# A nanobody against the N-terminal strand of a DUF4180 protein

A leucine near the start of the target chain lay at the centre of this site, offering its backbone for strand pairing and its side chain for packing. The target was a DUF4180 domain-containing protein from Bacteroidota, possibly a single domain of it, and the binder was a 124-residue nanobody. Every structure and outcome here was computed, and none was measured.

Target sequence: MQLIAHRIANKNIAELIISKEIFTTLEDATDLMGDVYYQGFDKLIVYQKNINPSFFDLKTKLAGEILQKFATYKLQLAIVGDFNFDSKSLTDFIYESNKGNLINFKSTLQLALN

Starting nanobody: QVKLEESGGGSVQTGGSLRLTCAASGRTSSIKTMGWFRQAPGKEREFVSGISTRDSSTGYADSVKGRFTISRDNAKNTVDLQMNSLKPEDTAIYYCAAGRGKIIIRNSEFWDYWGQGTQVTVSS

Structure prediction before any mutation:
């Protein structure tokens, strides 16, 4: 597990470089958030390809629990990927999340850095 | 409060091997990551490899992956970089670095302690 740090607009942004799945449990996500927070980052960028698919199944409640932890730490999250889902509830969730700046879904790293 | 000393640098031909060693002394209990950066003439210091001092998880720059291997010795507080299949592009001053954070960060400004550097020269 590695980070690439980006400093943009006085924010320290952590881009996660990993070969394993993340967000498999609330505990593993909380450990990651804690480490990123205490190393001085304001925002975490992760790639959809590294996220446990159950995160995107809203019936599991996994996304809600994990994102509540990001809110508790006041750590911003951006997910980079291709968000072509057939679920209306997930599509609506992504649309509403992108109206704020806490949790964002972006198609490119460049868009996630903004 | 932490001193890092590199050894094992030198000159080799293309395709050769070198092994660098970094020894940490002083208040080493706060160190959670160790690694190697390098700086070629006219270039910025760049990440080469890192290792966690707790669980031995590793990270590598793409340019060295498969050729370089980082390892550590818990008992001696040392980290080694085995450099195989060396190329002229690997010519640089190699710096040992240590950090207090658990996650290997590829950016040099996030590392707390630095060695003096050791020269590695790879000739054609």
């Amino acid at each position: 597990m590695q980070l690439i740090a980006h400093r943009i607009a006085n924010k320290n942004i952590a881009e996660l470089i990993i070969s394993k799945e993340i967000f498999t449990t609330l505990e593993d996500a909380t450990d990651l958030m804690g480490d990123v927070y205490y190393q001085g980052f304001d925002k975490l960028i992760v790639y959809q390809k590294n996220i446990n698919p159950s995160f995107f199944d809203l019936k599991t409640k996994l996304a809600g629990e994990i994102l509540q932890k990001f809110a508790t730490y006041k750590l911003q999250l951006a997910i980079v990927g291709d968000f072509n889902f057939d679920s209306k509830s997930l599509t609506d969730f992504i649309y509403e999340s992108n109206k704020g700046n806490l949790i964002n879904f972006k198609s490119t790293l460049q868009l996630a850095l903004n | 409060q932490v001193k890092l000393e590199e050894s094992g640098g030198g000159s080799v031909q293309t395709g050769g091997s070198l092994r660098l060693t970094c020894a940490a002394s002083g208040r080493t209990s706060s160190i959670k990551t160790m690694g190697w950066f390098r700086q070629a003439p006219g270039k910025e210091r760049e990440f080469v490899s890192g290792i966690s001092t707790r669980d031995s998880s590793t990270g590598y720059a793409d340019s060295v992956k498969g050729r370089f291997t980082i390892s550590r010795d818990n008992a001696k507080n040392t980290v080694d970089l085995q450099m195989n299949s060396l190329k002229p592009e690997d010519t640089a001053i190699y710096y040992c670095a240590a950090g207090r954070g658990k996650i290997i960060i590829r950016n040099s400004e996030f590392w707390d302690y630095w060695g003096q550097g050791t020269q590695v020269t790879v000739s054609s």

Numbering is sequential along each chain, with no antibody scheme applied. The site comprised the target's M1, its strand from Q2 to A5, a helix carrying L32, D35, Y38 and Q39, and the loop residue F41. The nanobody's CDR3 lay along the strand, with binder I104 and R106 making backbone hydrogen bonds to target L3. Each mutant was built on the running best and compared with it.

## CDR3 along the strand, with CDR2 beside it

The first swap was I103→W. The binder's isoleucine had packed against target M1, Q2, L3, D35 and Q39, with a backbone hydrogen bond to Q39. The mutant was far less likely to bind, by the model, and could not be placed reliably. An indole was probably too large for this spot between strand and helix.

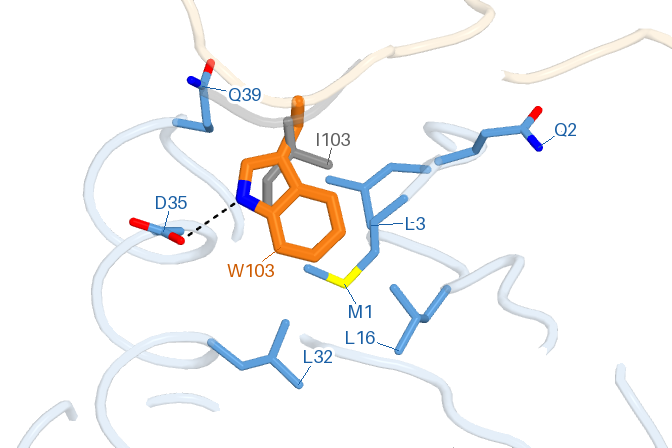
I103→W with target M1, Q2, L3, D35 and Q39, showing the old side chain in gray, the new one in orange and target residues in blue. In every panel, a dashed line is a polar contact in that particular model; the text goes by what most predictions agree on, which may be fewer bonds.

Binder I105 rested on target L3 and F41. The swap I105→V gave a better predicted binder and became the running best. Valine kept both hydrophobic partners, while binder K102 lost its salt bridge to target D35. The smaller side chain evidently sufficed, but the contacts did not explain the gain.

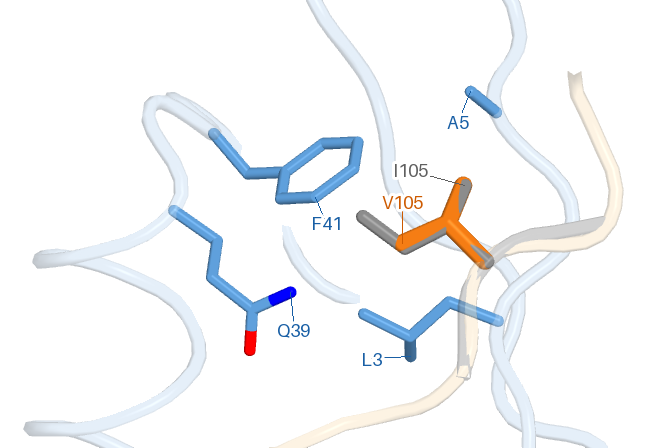
I105→V with target L3, A5, Q39 and F41.

Next, S57→N in CDR2 was paired with R106→V. The serine had only grazed target M1. The arginine had hydrogen-bonded to target Q2 and packed on I4, besides pairing with L3. The combination was predicted to stabilize the complex, and both swaps were carried forward. N57 packed on M1 and hydrogen-bonded to its backbone, and V106 lay against Q2 and I4 with the L3 pairing intact. Binder K102 and I103 also gained backbone hydrogen bonds to target D35. Asparagine's reach and valine's preference for strands could each have helped, but neither swap was tested alone.

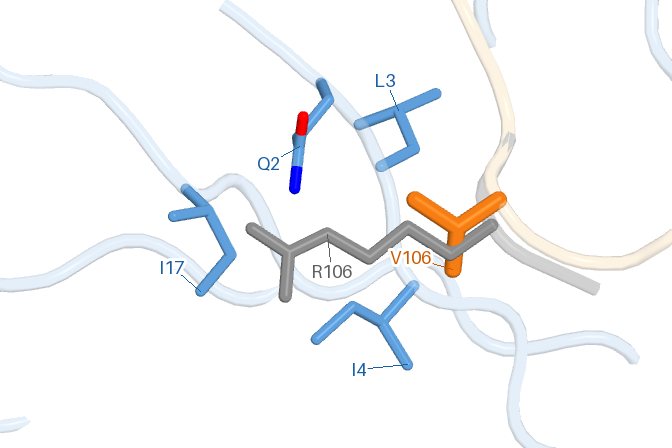
R106→V with target Q2, L3, I4 and I17.

K102→H and V106→Y replaced a lysine that packed on and backbone-bonded to target D35, and the valine lying on Q2 and I4. The result was a much poorer predicted binder. Y106 kept the valine's partners, but H102 bonded through its backbone to target Q39 instead. Binder I103 lost its bond to D35 and packed on Q39, while binder R54 formed a salt bridge with D35. The loop seemed to have shifted against the helix, and either swap could have been responsible.

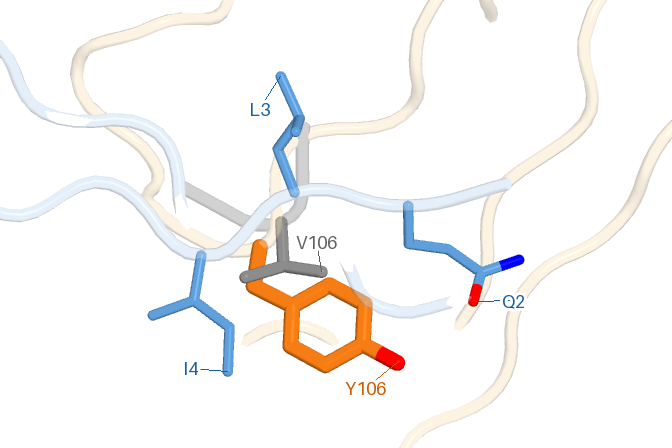
V106→Y with target Q2, L3 and I4.

Binder N107 packed on target A5 and hydrogen-bonded to its backbone. With N107→W, the design was expected to be a far weaker binder, and no trustworthy arrangement of the complex emerged. The large ring probably could not stand in for a small amide at the strand's edge.

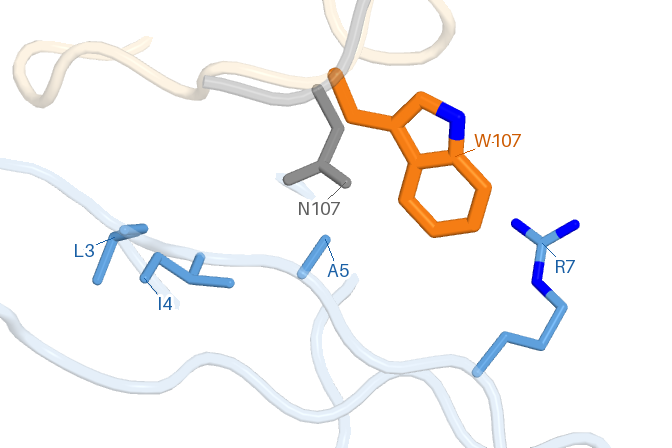
N107→W with target L3, I4, A5 and R7.

## Where CDR3 meets the helix

I103→T put a polar residue where the binder's isoleucine packed on target M1, Q2, L3 and D35. Predicted binding was essentially unchanged, and the isoleucine stayed. Threonine packed only on L3, but it kept the backbone bonds to D35 and Q39 and added a side-chain hydrogen bond to D35. Binder K102 gained a salt bridge to target D31. Polar contacts may have made up for the lost packing, with a compactness that tryptophan had lacked.

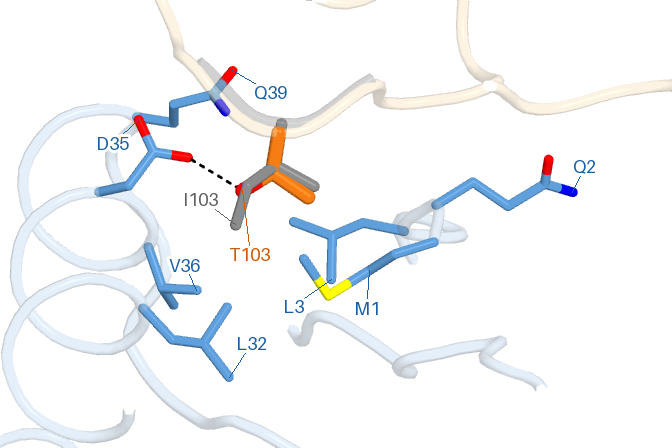
I103→T with target M1, Q2, L3, D35 and Q39.

V105→I restored the binder's original residue where valine touched target L3 and F41. This mutant was about as likely to bind, by the model, and valine was retained. Isoleucine also reached target Q39, and binder K102 regained its salt bridge to D35. However, K102 and I103 lost their backbone bonds to D35, and I103 slipped off Q2. Valine's earlier advantage apparently depended on the surrounding sequence.

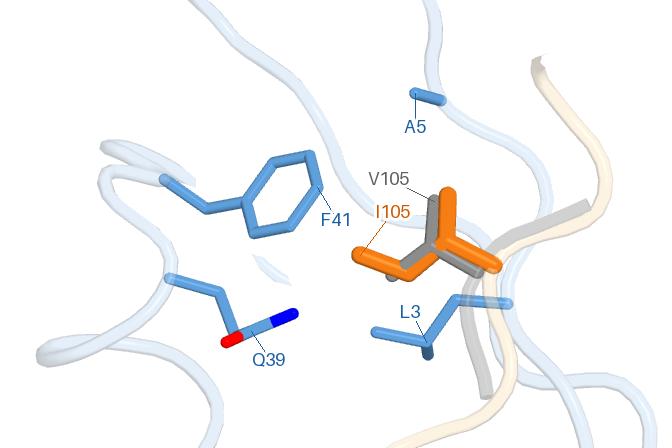
V105→I with target L3, A5, Q39 and F41.

Binder G101 had only brushed target D35, Y38 and Q39. G101→Q was predicted neither to stabilize nor to destabilize the complex appreciably, and was not kept. The glutamine packed on and hydrogen-bonded to Q39, which binder K102 and I103 also engaged more. Their backbone bonds to D35 were lost as the K102 salt bridge returned, suggesting an even trade between ways of holding the helix.

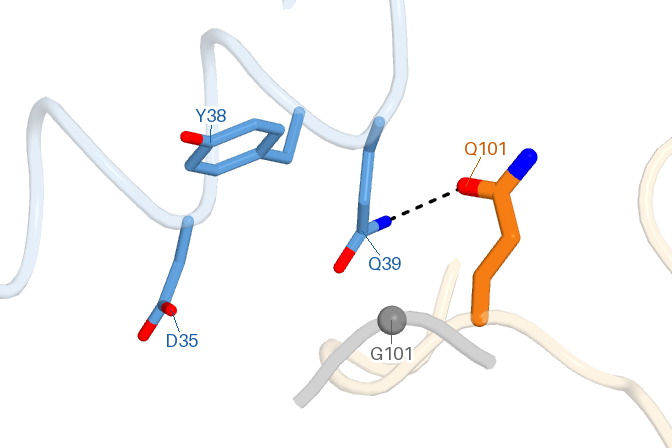
G101→Q with target D35, Y38 and Q39.

## The strand out to target A5

V106→F came with F110→Y. The binder's valine had covered target Q2 and I4, and its phenylalanine target A5 and F41. Together they made a poorer predicted binder. Both new rings kept those partners, but binder N57 stopped packing on target M1 and the backbone bonds to D35 disappeared. A T58 backbone bond to target Q2 and the K102 salt bridge appeared instead. Added bulk may have displaced the binder, though neither swap could be singled out.

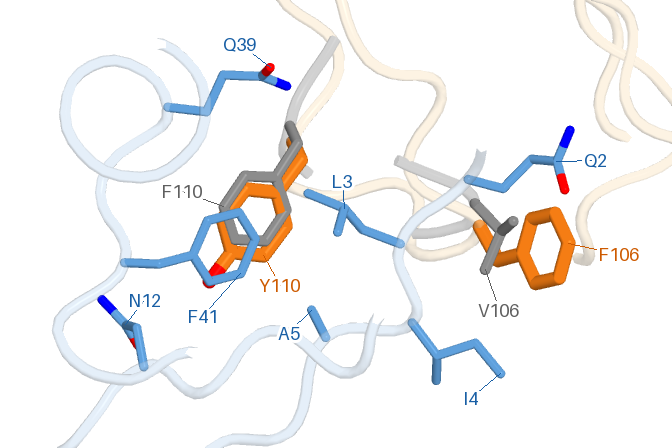
V106→F and F110→Y with target Q2, L3, I4, A5 and F41.

Another mutant combined V106→E and N107→T, at the residues lying on target Q2 and I4 and bonding to A5, respectively. It was predicted to destabilize the complex severely. T107 preserved the A5 contacts, and E106 hydrogen-bonded to Q2 but no longer packed on I4. Binder I103 left target M1 and reached V36, and the backbone bonds to D35 again gave way to a salt bridge. A charge beside hydrophobic I4 was a plausible cost, although the threonine may have contributed.

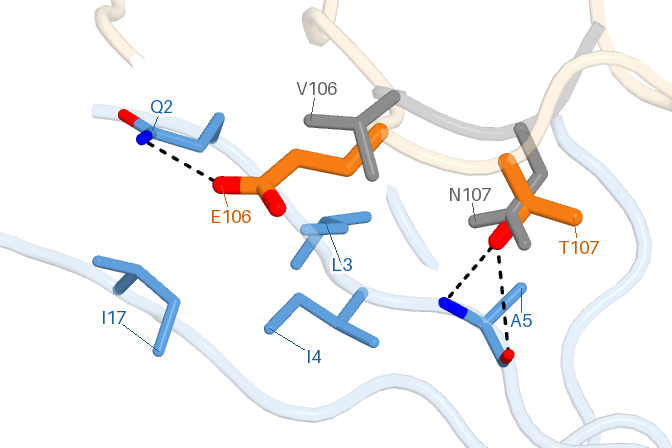
V106→E and N107→T with target Q2, L3, I4 and A5.

## The flanks at target Y38 and Q2

R100→G removed a binder side chain that had packed on target Y38. The design was expected to bind about as strongly as the running best, which kept its arginine. Glycine hardly reached Y38, so that packing probably contributed little.

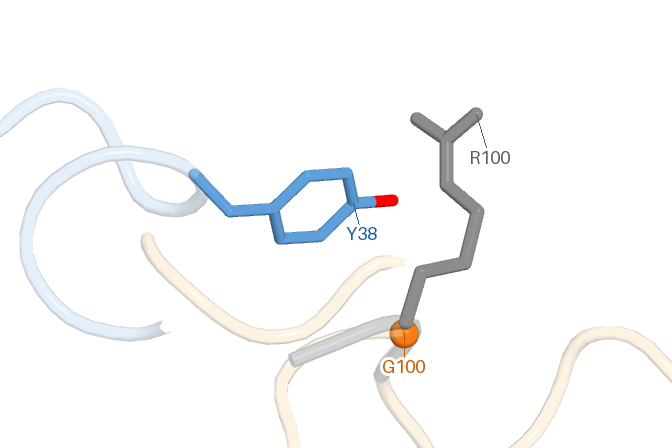
R100→G with target Y38.

In CDR2, binder G59 made only glancing contact with target Q2. G59→R left the nanobody much less likely to bind, by the model. The arginine packed on Q2 and hydrogen-bonded to it, but binder N57 lost its hold on M1 and binder I104 its packing on Q2. The long side chain seemed to crowd its neighbours away from the target's N-terminus.

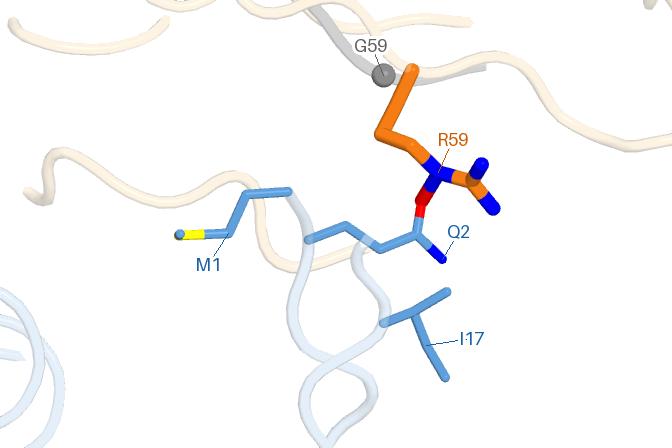
G59→R with target M1, Q2 and I17.

## The paired strands and their neighbours

V106→T exchanged a methyl for a hydroxyl on the binder residue packed against target Q2 and I4. This mutant was expected to be a weaker binder. Threonine kept Q2 and the L3 pairing but lost I4, and the backbone bonds from binder K102 and I103 to D35 went too. Because the two side chains are so similar in shape, this single swap suggested that nonpolar contact with I4 mattered.

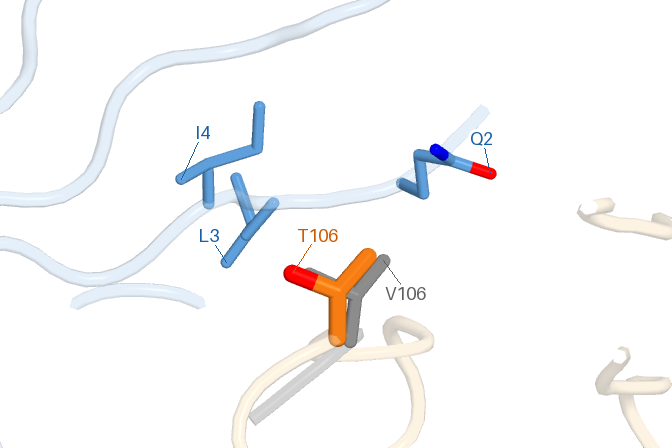
V106→T with target Q2, L3 and I4.

N107→S shortened the binder side chain that bonded to the backbone of target A5. A poorer predicted binder resulted. Serine made no such bond and scarcely met A5, probably because it was too short.

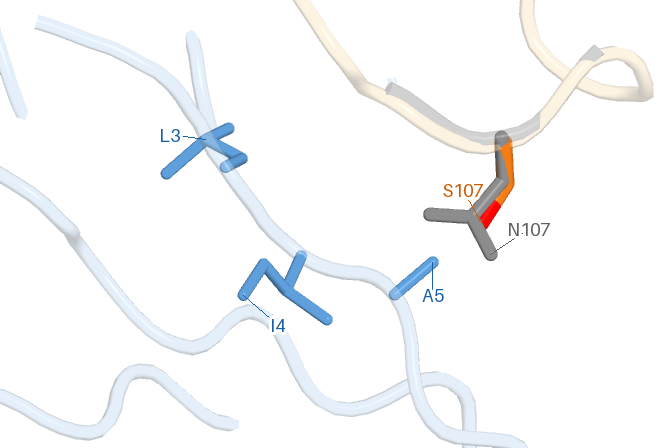
N107→S with target L3, I4 and A5.

Binder I104 packed on target Q2 and paired through its backbone with L3. I104→P was expected to give a stronger binder, and it became the running best. Proline gave up the Q2 packing but kept the L3 bond, presumably through its carbonyl, since it has no backbone NH. No new contact explained the gain, but the ring may have held CDR3 in a shape suited to pairing.

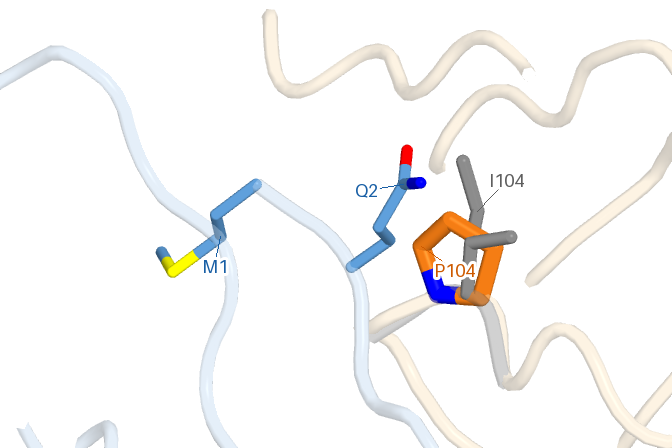
I104→P with target M1 and Q2.

K32→V in CDR1 was combined with V106→W. The lysine had been at the fringe of target Y38, and the valine against Q2 and I4. The mutant was a far poorer predicted binder, with no dependable placement on the target. Excess bulk at 106 would fit the earlier aromatic mutants, but the CDR1 swap could not be ruled out.

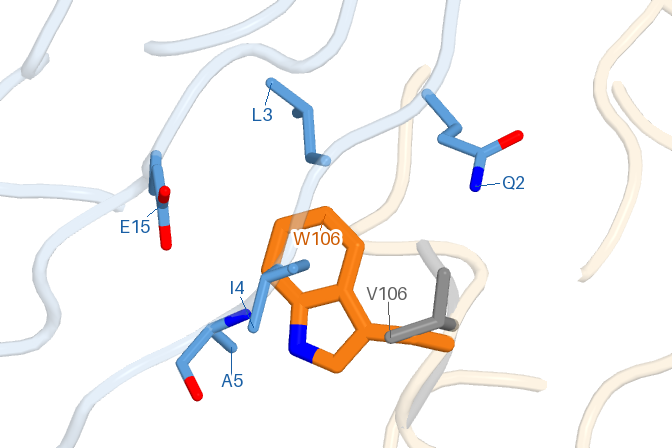
V106→W, with the mutant laid onto the earlier design's pose, beside target Q2, L3, I4 and A5.

N107→K put a long, charged side chain in place of the binder amide that bonded to target A5. The swap was predicted to destabilize the complex greatly. Lysine still packed on A5 but lost the hydrogen bond. As serine had also lost it at a smaller cost, length or charge probably added to the penalty.

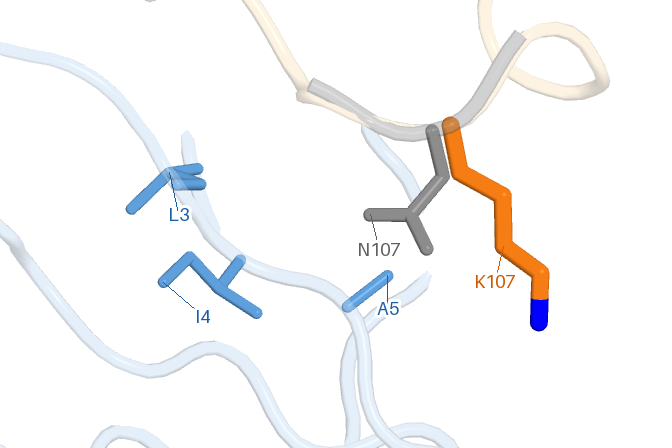
N107→K with target L3, I4 and A5.

Binder T58 shared a backbone hydrogen bond with target M1. T58→D made no real difference to predicted binding and was not adopted. Aspartate kept the same bond, as might be expected of a main-chain contact.

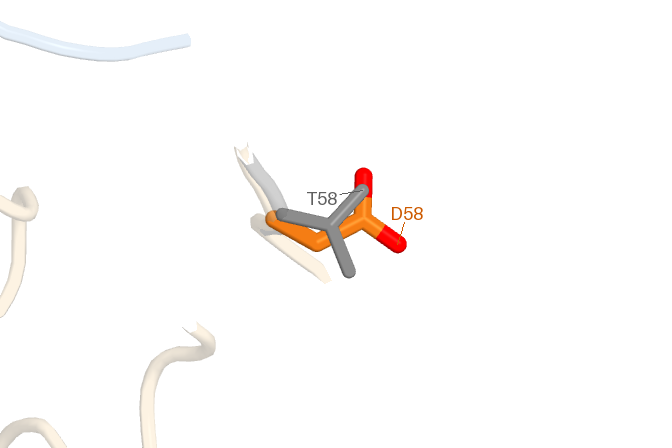
T58→D, with no target residue close enough to be drawn.

## What this target wants

The best design overall carried S57→N, I104→P, I105→V and R106→V. It was a far better predicted binder than the starting nanobody, and its interface was modelled with confidence.

Final nanobody: QVKLEESGGGSVQTGGSLRLTCAASGRTSSIKTMGWFRQAPGKEREFVSGISTRDSNTGYADSVKGRFTISRDNAKNTVDLQMNSLKPEDTAIYYCAAGRGKIPVVNSEFWDYWGQGTQVTVSS

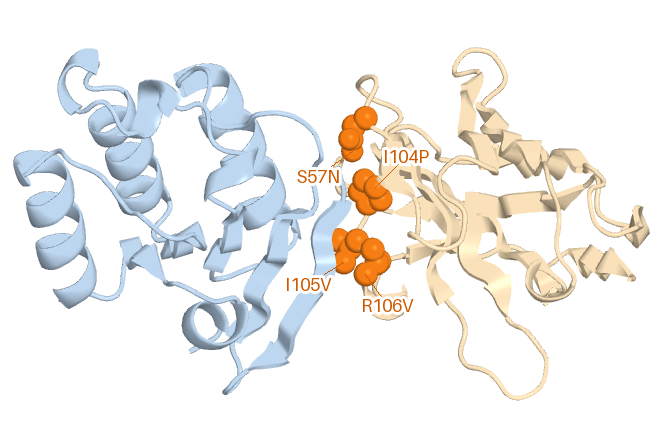
The final complex, with the target in pale blue, the binder in pale orange and side chains that differ from the start as orange spheres.

The predictions favored a compact CDR3 paired with the backbone of target L3 through binder positions 104 and 106. Proline suited 104, and a small, branched, nonpolar residue suited 106, against target I4. Valine or isoleucine at 105 covered target L3 and F41, with binder F110 on A5 and F41. Asparagine was preferred at 107, where it bonded to the backbone of A5. Position 103 accepted isoleucine or threonine between strand and helix. In CDR2, the favored design held target M1 through N57 and the backbone of 58, with glycine at 59.

The predictions disfavored tryptophan at binder 103 or 107, serine or lysine at 107, threonine at 106 and arginine at 59. Every mutant with an aromatic or glutamate at 106 also fared worse, though each carried a second swap. Binder positions 58, 100 and 101 tolerated the swaps tried, and extra contacts with target Q39 or a salt bridge to D35 brought no predicted gain in the mutants that made them.